# Reshaping a Nanobody's CDR3 Loop Against a Phosphopantetheine Attachment Site

The target is the phosphopantetheine attachment site protein from *Kibdelosporangium aridum*, possibly one domain of a longer chain.

Target sequence: MDSIEDAVVRIVTKEAQEYTGGPVTMDTELGSGGLGLSSLGLIRVLVCIEDELDADFDDEQVMSANIRTVRDIVSIARDCAGSLS

Starting nanobody, the first reference: QVQLQESGGGLVQAGGSLRLSCAASGSIDSSNAMGWYRQAPGKEREFVAGISSGGSTLYADSVKGRFTISRDNAKNTVYLQMNSLKPEDTAVYYCAVSELRRVTPRAQLPGLLAYWGQGTQVTVSS

Predicted complex (target, then binder):
């Protein structure tokens, strides 16, 4: 797991402290069917990731994205960090 | 576990100046950003100014050029110098500490702040 994936998983796990459904993976759902994050909880996750990675997420990308899983967040974080694929 | 105490509020005439202070104590991480928010009667609490431990600042448009935020990391204290005060600056001013290091517009929503002071009243008379 690269450093971006590691940071996202750690931050998402911290936000979902009441979650007891096992390991958080790239395919873990963020909402009521998974981690149970609220809209404010998702915003807090995004802000924490920006803070840790010194990244600025594109508002239009975030608003237009149908963010449902941990993988969706990782994709946004990689785009903003400018990492090579 | 973190306690914030604001001071320096009061009554001042329009065009005047005040300096607010906020000392943080308890289990505070000095790398965390600090800031000032305000709430006028009947309005929601709004961001005024924020500062990172490295000295990067962010201001609401309504106070740019008039207010200056600064901090003393050794004392875990943040200051707000308020110049050219207007009656519309009248509000309760709150100190806040973020769990984050940076001061960015997305990070300044009041619902995202971890610790708040009790507030200090600033009243600007015409």
């Amino acid at each position: 797991m690269d450093s971006i994936e590691d940071a996202v998983v750690r931050i998402v796990t911290k936000e979902a402290q009441e979650y007891t459904g096992g390991p958080v993976t790239m395919d873990t759902e963020l909402g009521s069917g998974g981690l149970g994050l609220s809209s404010l909880g998702l915003i807090r996750v995004l802000v924490c990731i920006e803070d840790e990675l010194d990244a600025d997420f594109d508002d239009e990308q975030v608003m237009s994205a149908n963010i449902r899983t941990v993988r969706d967040i990782v994709s946004i974080a990689r785009d903003c960090a400018g990492s090579l694929s | 576990q973190v306690q914030l105490q604001e001071s320096g509020g009061g009554l001042v005439q329009a065009g005047g100046s005040l300096r607010l202070s906020c000392a943080a104590s308890g289990s505070i991480d000095s790398s965390n950003a600090m800031g000032w928010y305000r709430q006028a009667p009947g309005k929601e609490r709004e961001f005024v100014a924020g500062i990172s431990s490295g000295g990067s600042t962010l201001y609401a448009d309504s106070v740019k050029g008039r207010f200056t935020i600064s901090r003393d990391n050794a004392k875990n204290t943040v200051y707000l110098q308020m110049n050219s005060l207007k009656p519309e600056d009248t509000a309760v001013y709150y100190c806040a500490v973020s769990e984050l290091r940076r001061v960015t517009p997305r990070a300044q929503l009041p619902g995202l702040l971890a610790y708040w002071g009790q507030g200090t009243q600033v009243t600007v008379s015409s």

Every structure and every binding outcome described here was computed, not measured. Residues are numbered sequentially along each chain, not by an antibody scheme.

## L100N, R101M, G111A

All three swaps fell in CDR3, the binder's long third loop. In the reference, L100 packed against the target's V47, C48 and D51. R101 held D51 through a salt bridge and hydrogen bonds from both its side chain and its backbone, and G111 made a backbone hydrogen bond to R44.

This design was flagged as probably looser than the reference, which stayed in place. Its modelled pose was too uncertain to read new contacts from. One plausible factor is that M101 has no charge to pair with the acidic D51, but the three swaps cannot be separated.

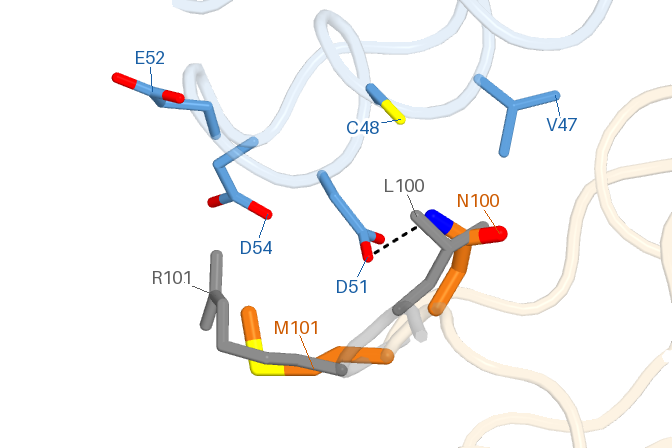
Close-up of L100N and R101M near the target's V47, C48 and D51, with old side chains gray, new ones orange and target residues blue. Only one of the repeated predictions is pictured each time, with dashes for its possible hydrogen bonds; only those that persist from model to model count as bonds in the text.

## R106K, G111A, L112M

R106 packed on the target's V47 and E50, formed salt bridges with E50 and D59, and reached the backbone of F57. G111 had its backbone bond to R44, and L112 lay against L40, R44 and V47.

With these swaps in place, the binder appeared to outbind the reference in the predictions, and the design became the new reference. K106 kept both salt bridges but lost the F57 bond. A111 kept the backbone bond and added contact with L40, while M112 stayed on R44 and V47. Elsewhere, the binder's E99 gained a salt bridge with R44. Lysine probably sufficed because it keeps the positive charge, though the gain belongs to the set.

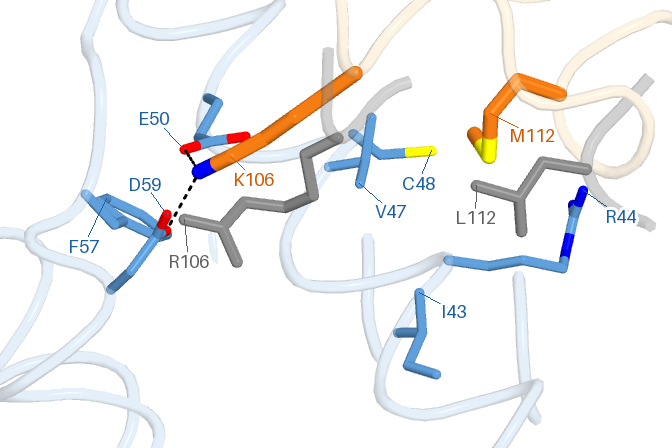
Close-up of R106K and L112M beside the target's R44, V47, E50 and D59.

## L100N

This swap was made alone. In the new reference, L100 packed on the target's C48 and D51 and no longer on V47.

Set against the reference, the variant's predicted binding was inferior, and the reference stayed. N100 touched only D51. The binder's R102 gained a salt bridge with D51, while E99 lost its own with R44. The likely reason is that a polar side chain gives less greasy contact beside C48.

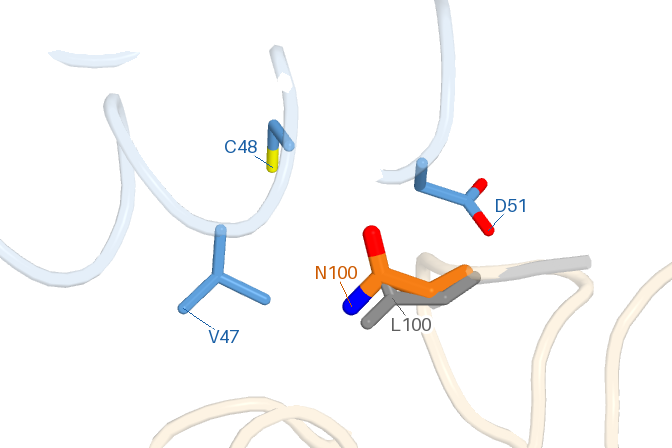
Close-up of L100N near the target's V47, C48 and D51.

## L100N, T104N, L113M

Here L100N returned with two companions. L100 again packed on C48 and D51, while T104 and L113 had no steady contact with the target.

The design's predicted engagement with the target faded strongly, and the reference was kept. No trustworthy pose emerged, so the contacts cannot say why. L100N had already been unfavorable alone, but the larger drop cannot be assigned to any one swap.

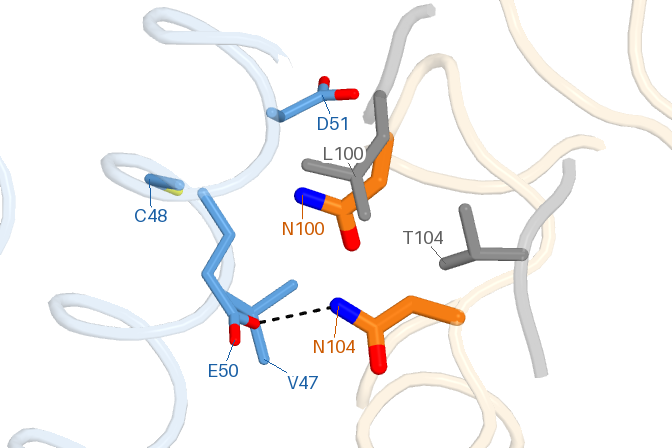
Close-up of L100N and T104N, with the target's V47, C48, E50 and D51 drawn.

## T104N, Q108M, L113M

None of the three original residues, T104, Q108 or L113, held a steady contact with the target.

With the swaps in place, the target was predicted to be engaged better than by the reference, so this design was carried forward. The new side chains made no steady contact either. The contacts therefore leave the gain unexplained, and it can be credited only to the three together.

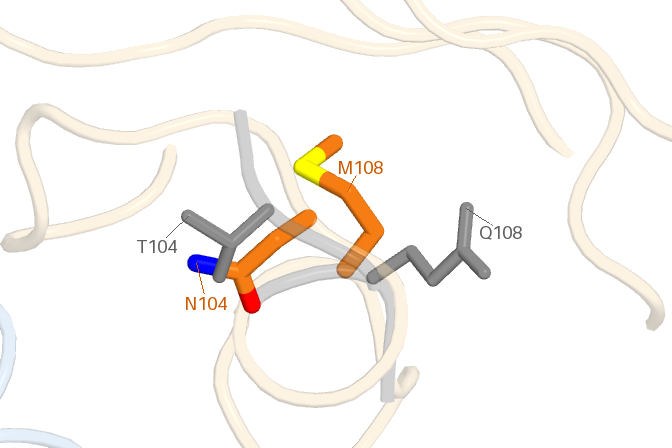
Close-up of T104N and Q108M, where no target residue is close enough to be drawn.

## R101P, K106R, A107V

R101 held D51 through its salt bridge and hydrogen bonds. K106 packed on V47 and bridged E50 and D59, and A107 only grazed V47.

This design was flagged as probably far looser than the reference, which was retained. The pose could not be modelled with confidence. Proline's lack of charge and its rigid backbone may have cost the grip on D51, but the other two swaps could have contributed.

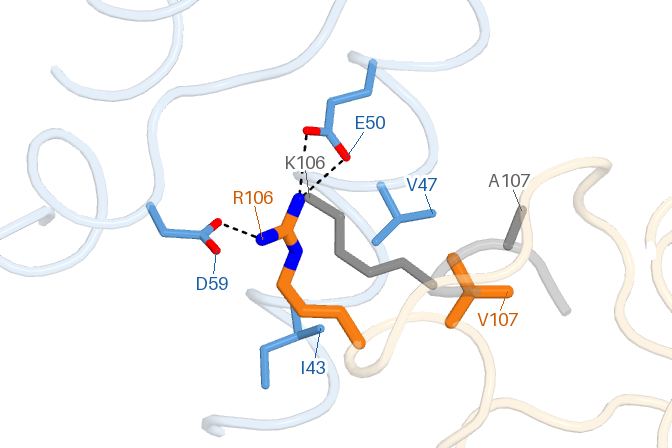
Close-up of K106R and A107V around the target's I43, V47, E50 and D59.

## L100H

Position 100 was changed alone again, from the leucine that packed on C48 and D51.

With H100 in place, the binder appeared to outbind the reference, and this design became the new reference. H100 packed on V47 and hydrogen-bonded to D51. Around it, R101 packed on D51, and R102 packed on E50 and A55 but lost its hydrogen bonds to their backbones. K106 lost its salt bridge with D59. Histidine probably suited the spot because it is both aromatic and polar, and so can serve a greasy neighbor and an acidic one.

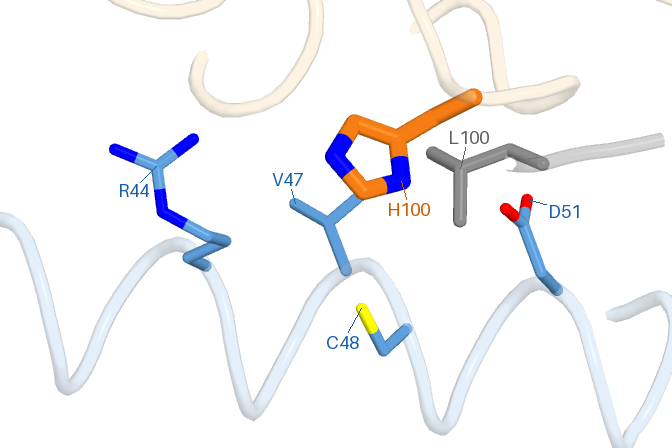
Close-up of L100H beside the target's R44, V47, C48 and D51.

## R101Y, R102L, N104D

R101 now packed on D51 and hydrogen-bonded to it through side chain and backbone. R102 packed on E50, D51, D54 and A55, with salt bridges to D54 and D56 and a backbone bond to D51. N104 had come into play as well, hydrogen-bonding to E50 and D56.

Set against the reference, this variant was predicted to be far inferior and was not carried forward. No reliable pose was available. The swaps removed two positive charges and added a negative one beside an acidic patch, which probably hurt, though their shares are unknown.

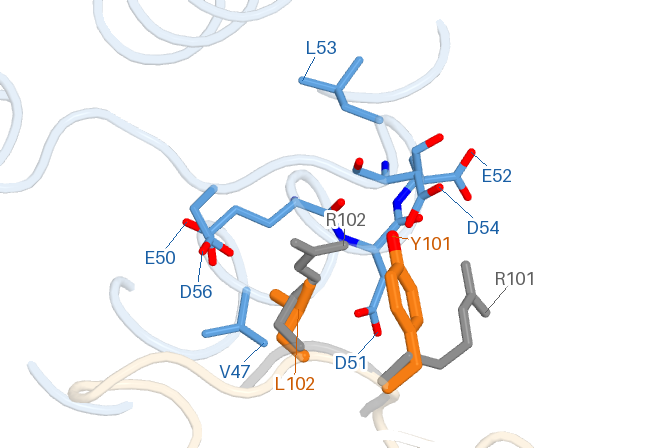
R102L and R101Y laid onto the earlier design's pose, with the target's E50, D51, D54 and D56 among the residues drawn.

## R101M

This swap tested position 101 alone, where R101 packed on D51 and bonded to it through both side chain and backbone.

The variant's predicted engagement with the target held steady, about level with the reference, which stayed. M101 kept the backbone bond and the packing, losing only the side chain's bond to the backbone of D51. The contacts that survived probably carried most of this position's value.

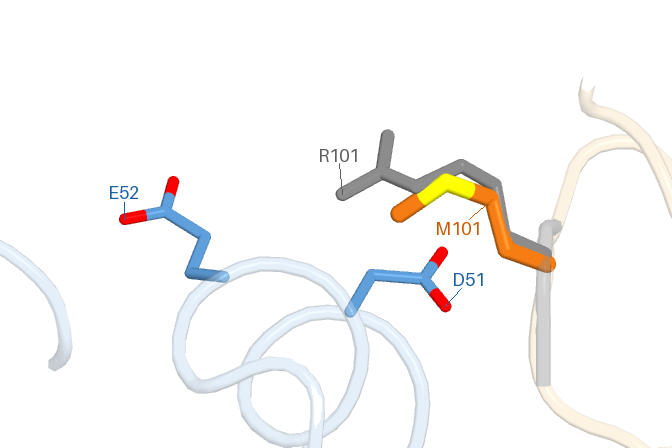
Close-up of R101M near the target's D51 and E52.

## R101Y, P105F, L109V

R101 made its usual contacts with D51, P105 scarcely reached D59, and L109 packed on I43.

With these swaps, the target was predicted to be engaged worse than by the reference, which remained. Y101 kept the packing and the backbone bond to D51, and F105 still only brushed D59. V109 had no steady contact. The smaller valine probably fell short of I43, but that loss was not tested by itself.

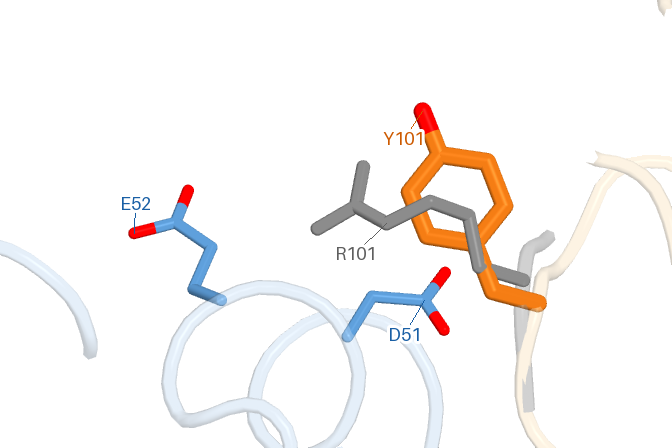
Close-up of R101Y near the target's D51 and E52.

## R102K, N104E, A111S

R102 spanned E50, D51, D54, A55 and D56, N104 hydrogen-bonded to E50 and D56, and A111 packed on L40.

This design was flagged as probably far looser than the reference, which held its place. K102 kept a salt bridge with D56 but lost the one with D54. S111 stayed on L40 and regained a backbone bond to R44. R101 and K106 gained salt bridges with D51 and D59, while H100 lost its bond to D51. E104 sat close to E50 and D56, so repulsion between like charges is a likely contributor.

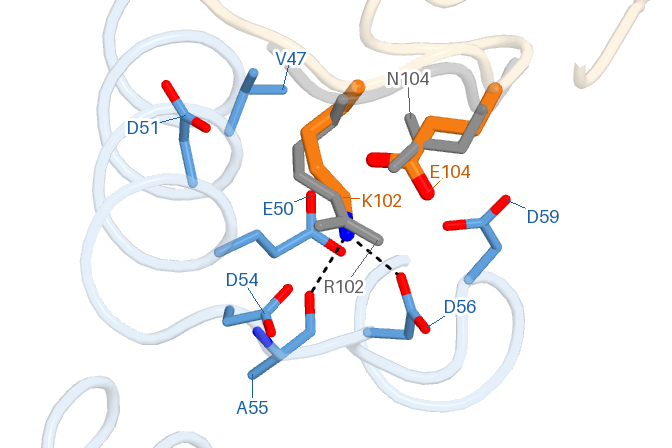
Close-up of R102K and N104E among the target's E50, D51, D54 and D56.

## R101P, K106F, M112G

R101 held D51, K106 packed on I43 and V47 with a salt bridge to E50, and M112 covered L40, R44 and V47.

With these swaps in place, the binder appeared to underperform the reference by a wide margin, and the reference stayed. The pose was too unsure to interpret. Removing the charge at 106 and the whole side chain at 112 probably weakened the site, but the effects cannot be split.

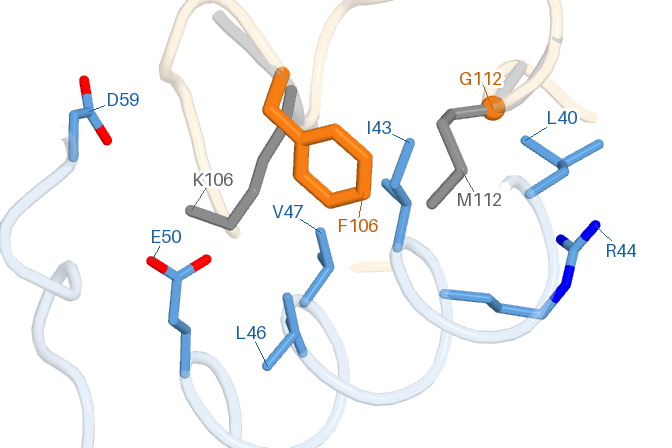
K106F and M112G laid onto the earlier design's pose, with the target's L40, I43, V47 and E50 among the residues drawn.

## R101Y, K106R, M112Q

The same three positions changed again, from the same starting contacts.

Set against the reference, the variant was predicted to be far inferior and was dropped. Y101 kept its packing and backbone bond to D51. R106 bridged E50 and D59 and reached the backbone of F57, yet no longer packed on I43 or V47. Q112 touched only I43. Polar contacts were gained and greasy ones lost, which probably explains part of the drop.

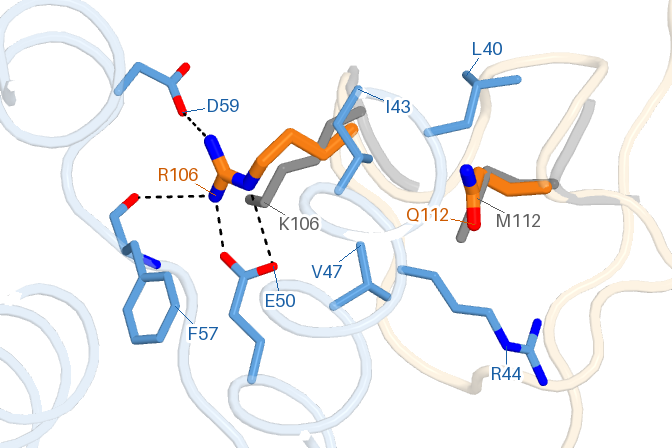
Close-up of K106R and M112Q around the target's I43, V47, E50 and D59.

## A107V

A107 packed on the target's V47, and this small residue was changed alone.

The variant's predicted engagement with the target faded severely, and the reference was kept. V107 still packed on V47, R102 gained a bond to the backbone of A55, and K106 regained its salt bridge with D59. These contacts do not explain the loss. Valine's extra bulk may be poorly tolerated here.

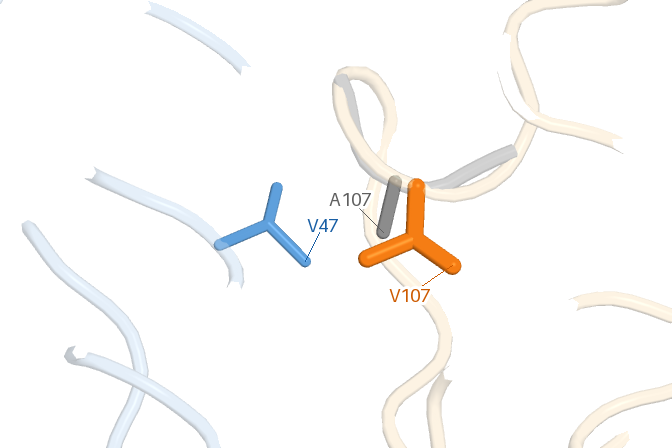
Close-up of A107V against the target's V47.

## A107P

The same alanine, packed on V47, was replaced by proline.

The target was predicted to be engaged far worse than by the reference, which stayed. No dependable pose was found. Proline's rigidity may have disturbed the loop, though the model cannot show it.

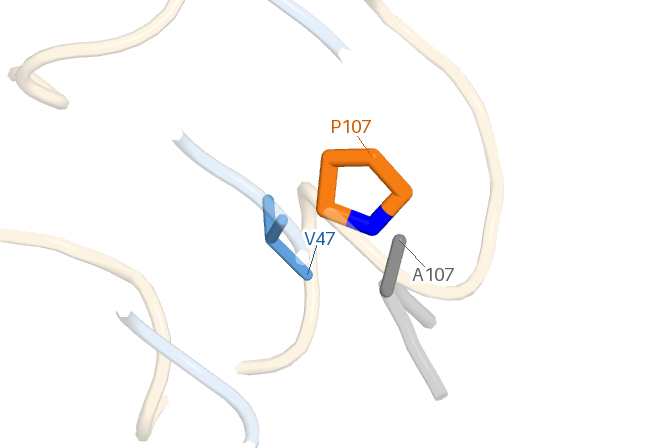
Close-up of A107P near the target's V47.

## H100G

H100 packed on V47 and hydrogen-bonded to D51.

This variant was flagged as probably far looser than the reference, which was retained. G100 just grazed D51. Salt bridges from E99 to R44 and K106 to D59 appeared, as did a backbone bond from A111 to R44, but they did not compensate. Glycine has no side chain to replace what histidine supplied, the likely reason for the drop.

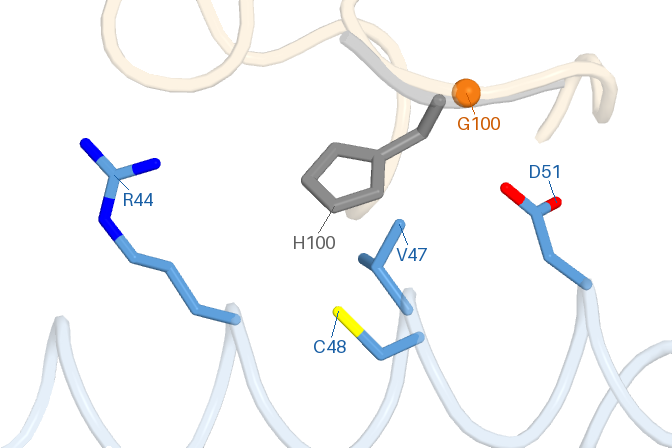
Close-up of H100G near the target's R44, V47, C48 and D51.

## The resulting binder

The best design overall was the one completed by L100H. It also carries T104N, R106K, Q108M, G111A, L112M and L113M, and is predicted to bind far better than the starting nanobody.

Final sequence: QVQLQESGGGLVQAGGSLRLSCAASGSIDSSNAMGWYRQAPGKEREFVAGISSGGSTLYADSVKGRFTISRDNAKNTVYLQMNSLKPEDTAVYYCAVSEHRRVNPKAMLPAMMAYWGQGTQVTVSS

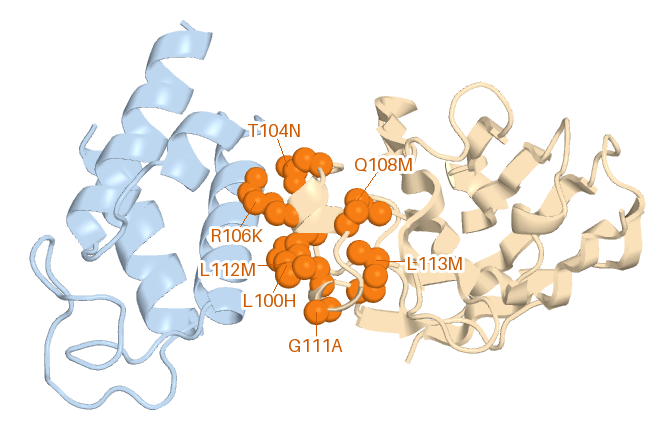
The whole final complex, with the target pale blue, the binder pale orange and the side chains that differ from the start shown as orange spheres.

## What this target wants from a binder

The predictions favor a loop that meets two neighboring surfaces: a greasy one around L40, I43 and V47, and an acidic one running from E50 to D59.

Position 100 links them. Histidine was favored over leucine, and asparagine and glycine each fell short when tested alone. Position 107 favors a small alanine, since valine and proline were both strongly unfavorable alone.

Other lessons are less certain because swaps came together. Arginine at 102 and asparagine at 104 suit the acidic side, and every design that changed them fared far worse. Lysine at 106 pairs charge with greasy packing, while leucine at 109 and methionine at 112 cover the greasy side. At 101, methionine matched arginine, so the charge there seems dispensable, but proline appeared only in designs that fared far worse.

What to avoid, on these predictions, is added negative charge near E50 and D56, lost side chains at 100 and probably 112, and bulk or rigidity at 107. Extra salt bridges alone are a poor guide, as several weaker designs gained them.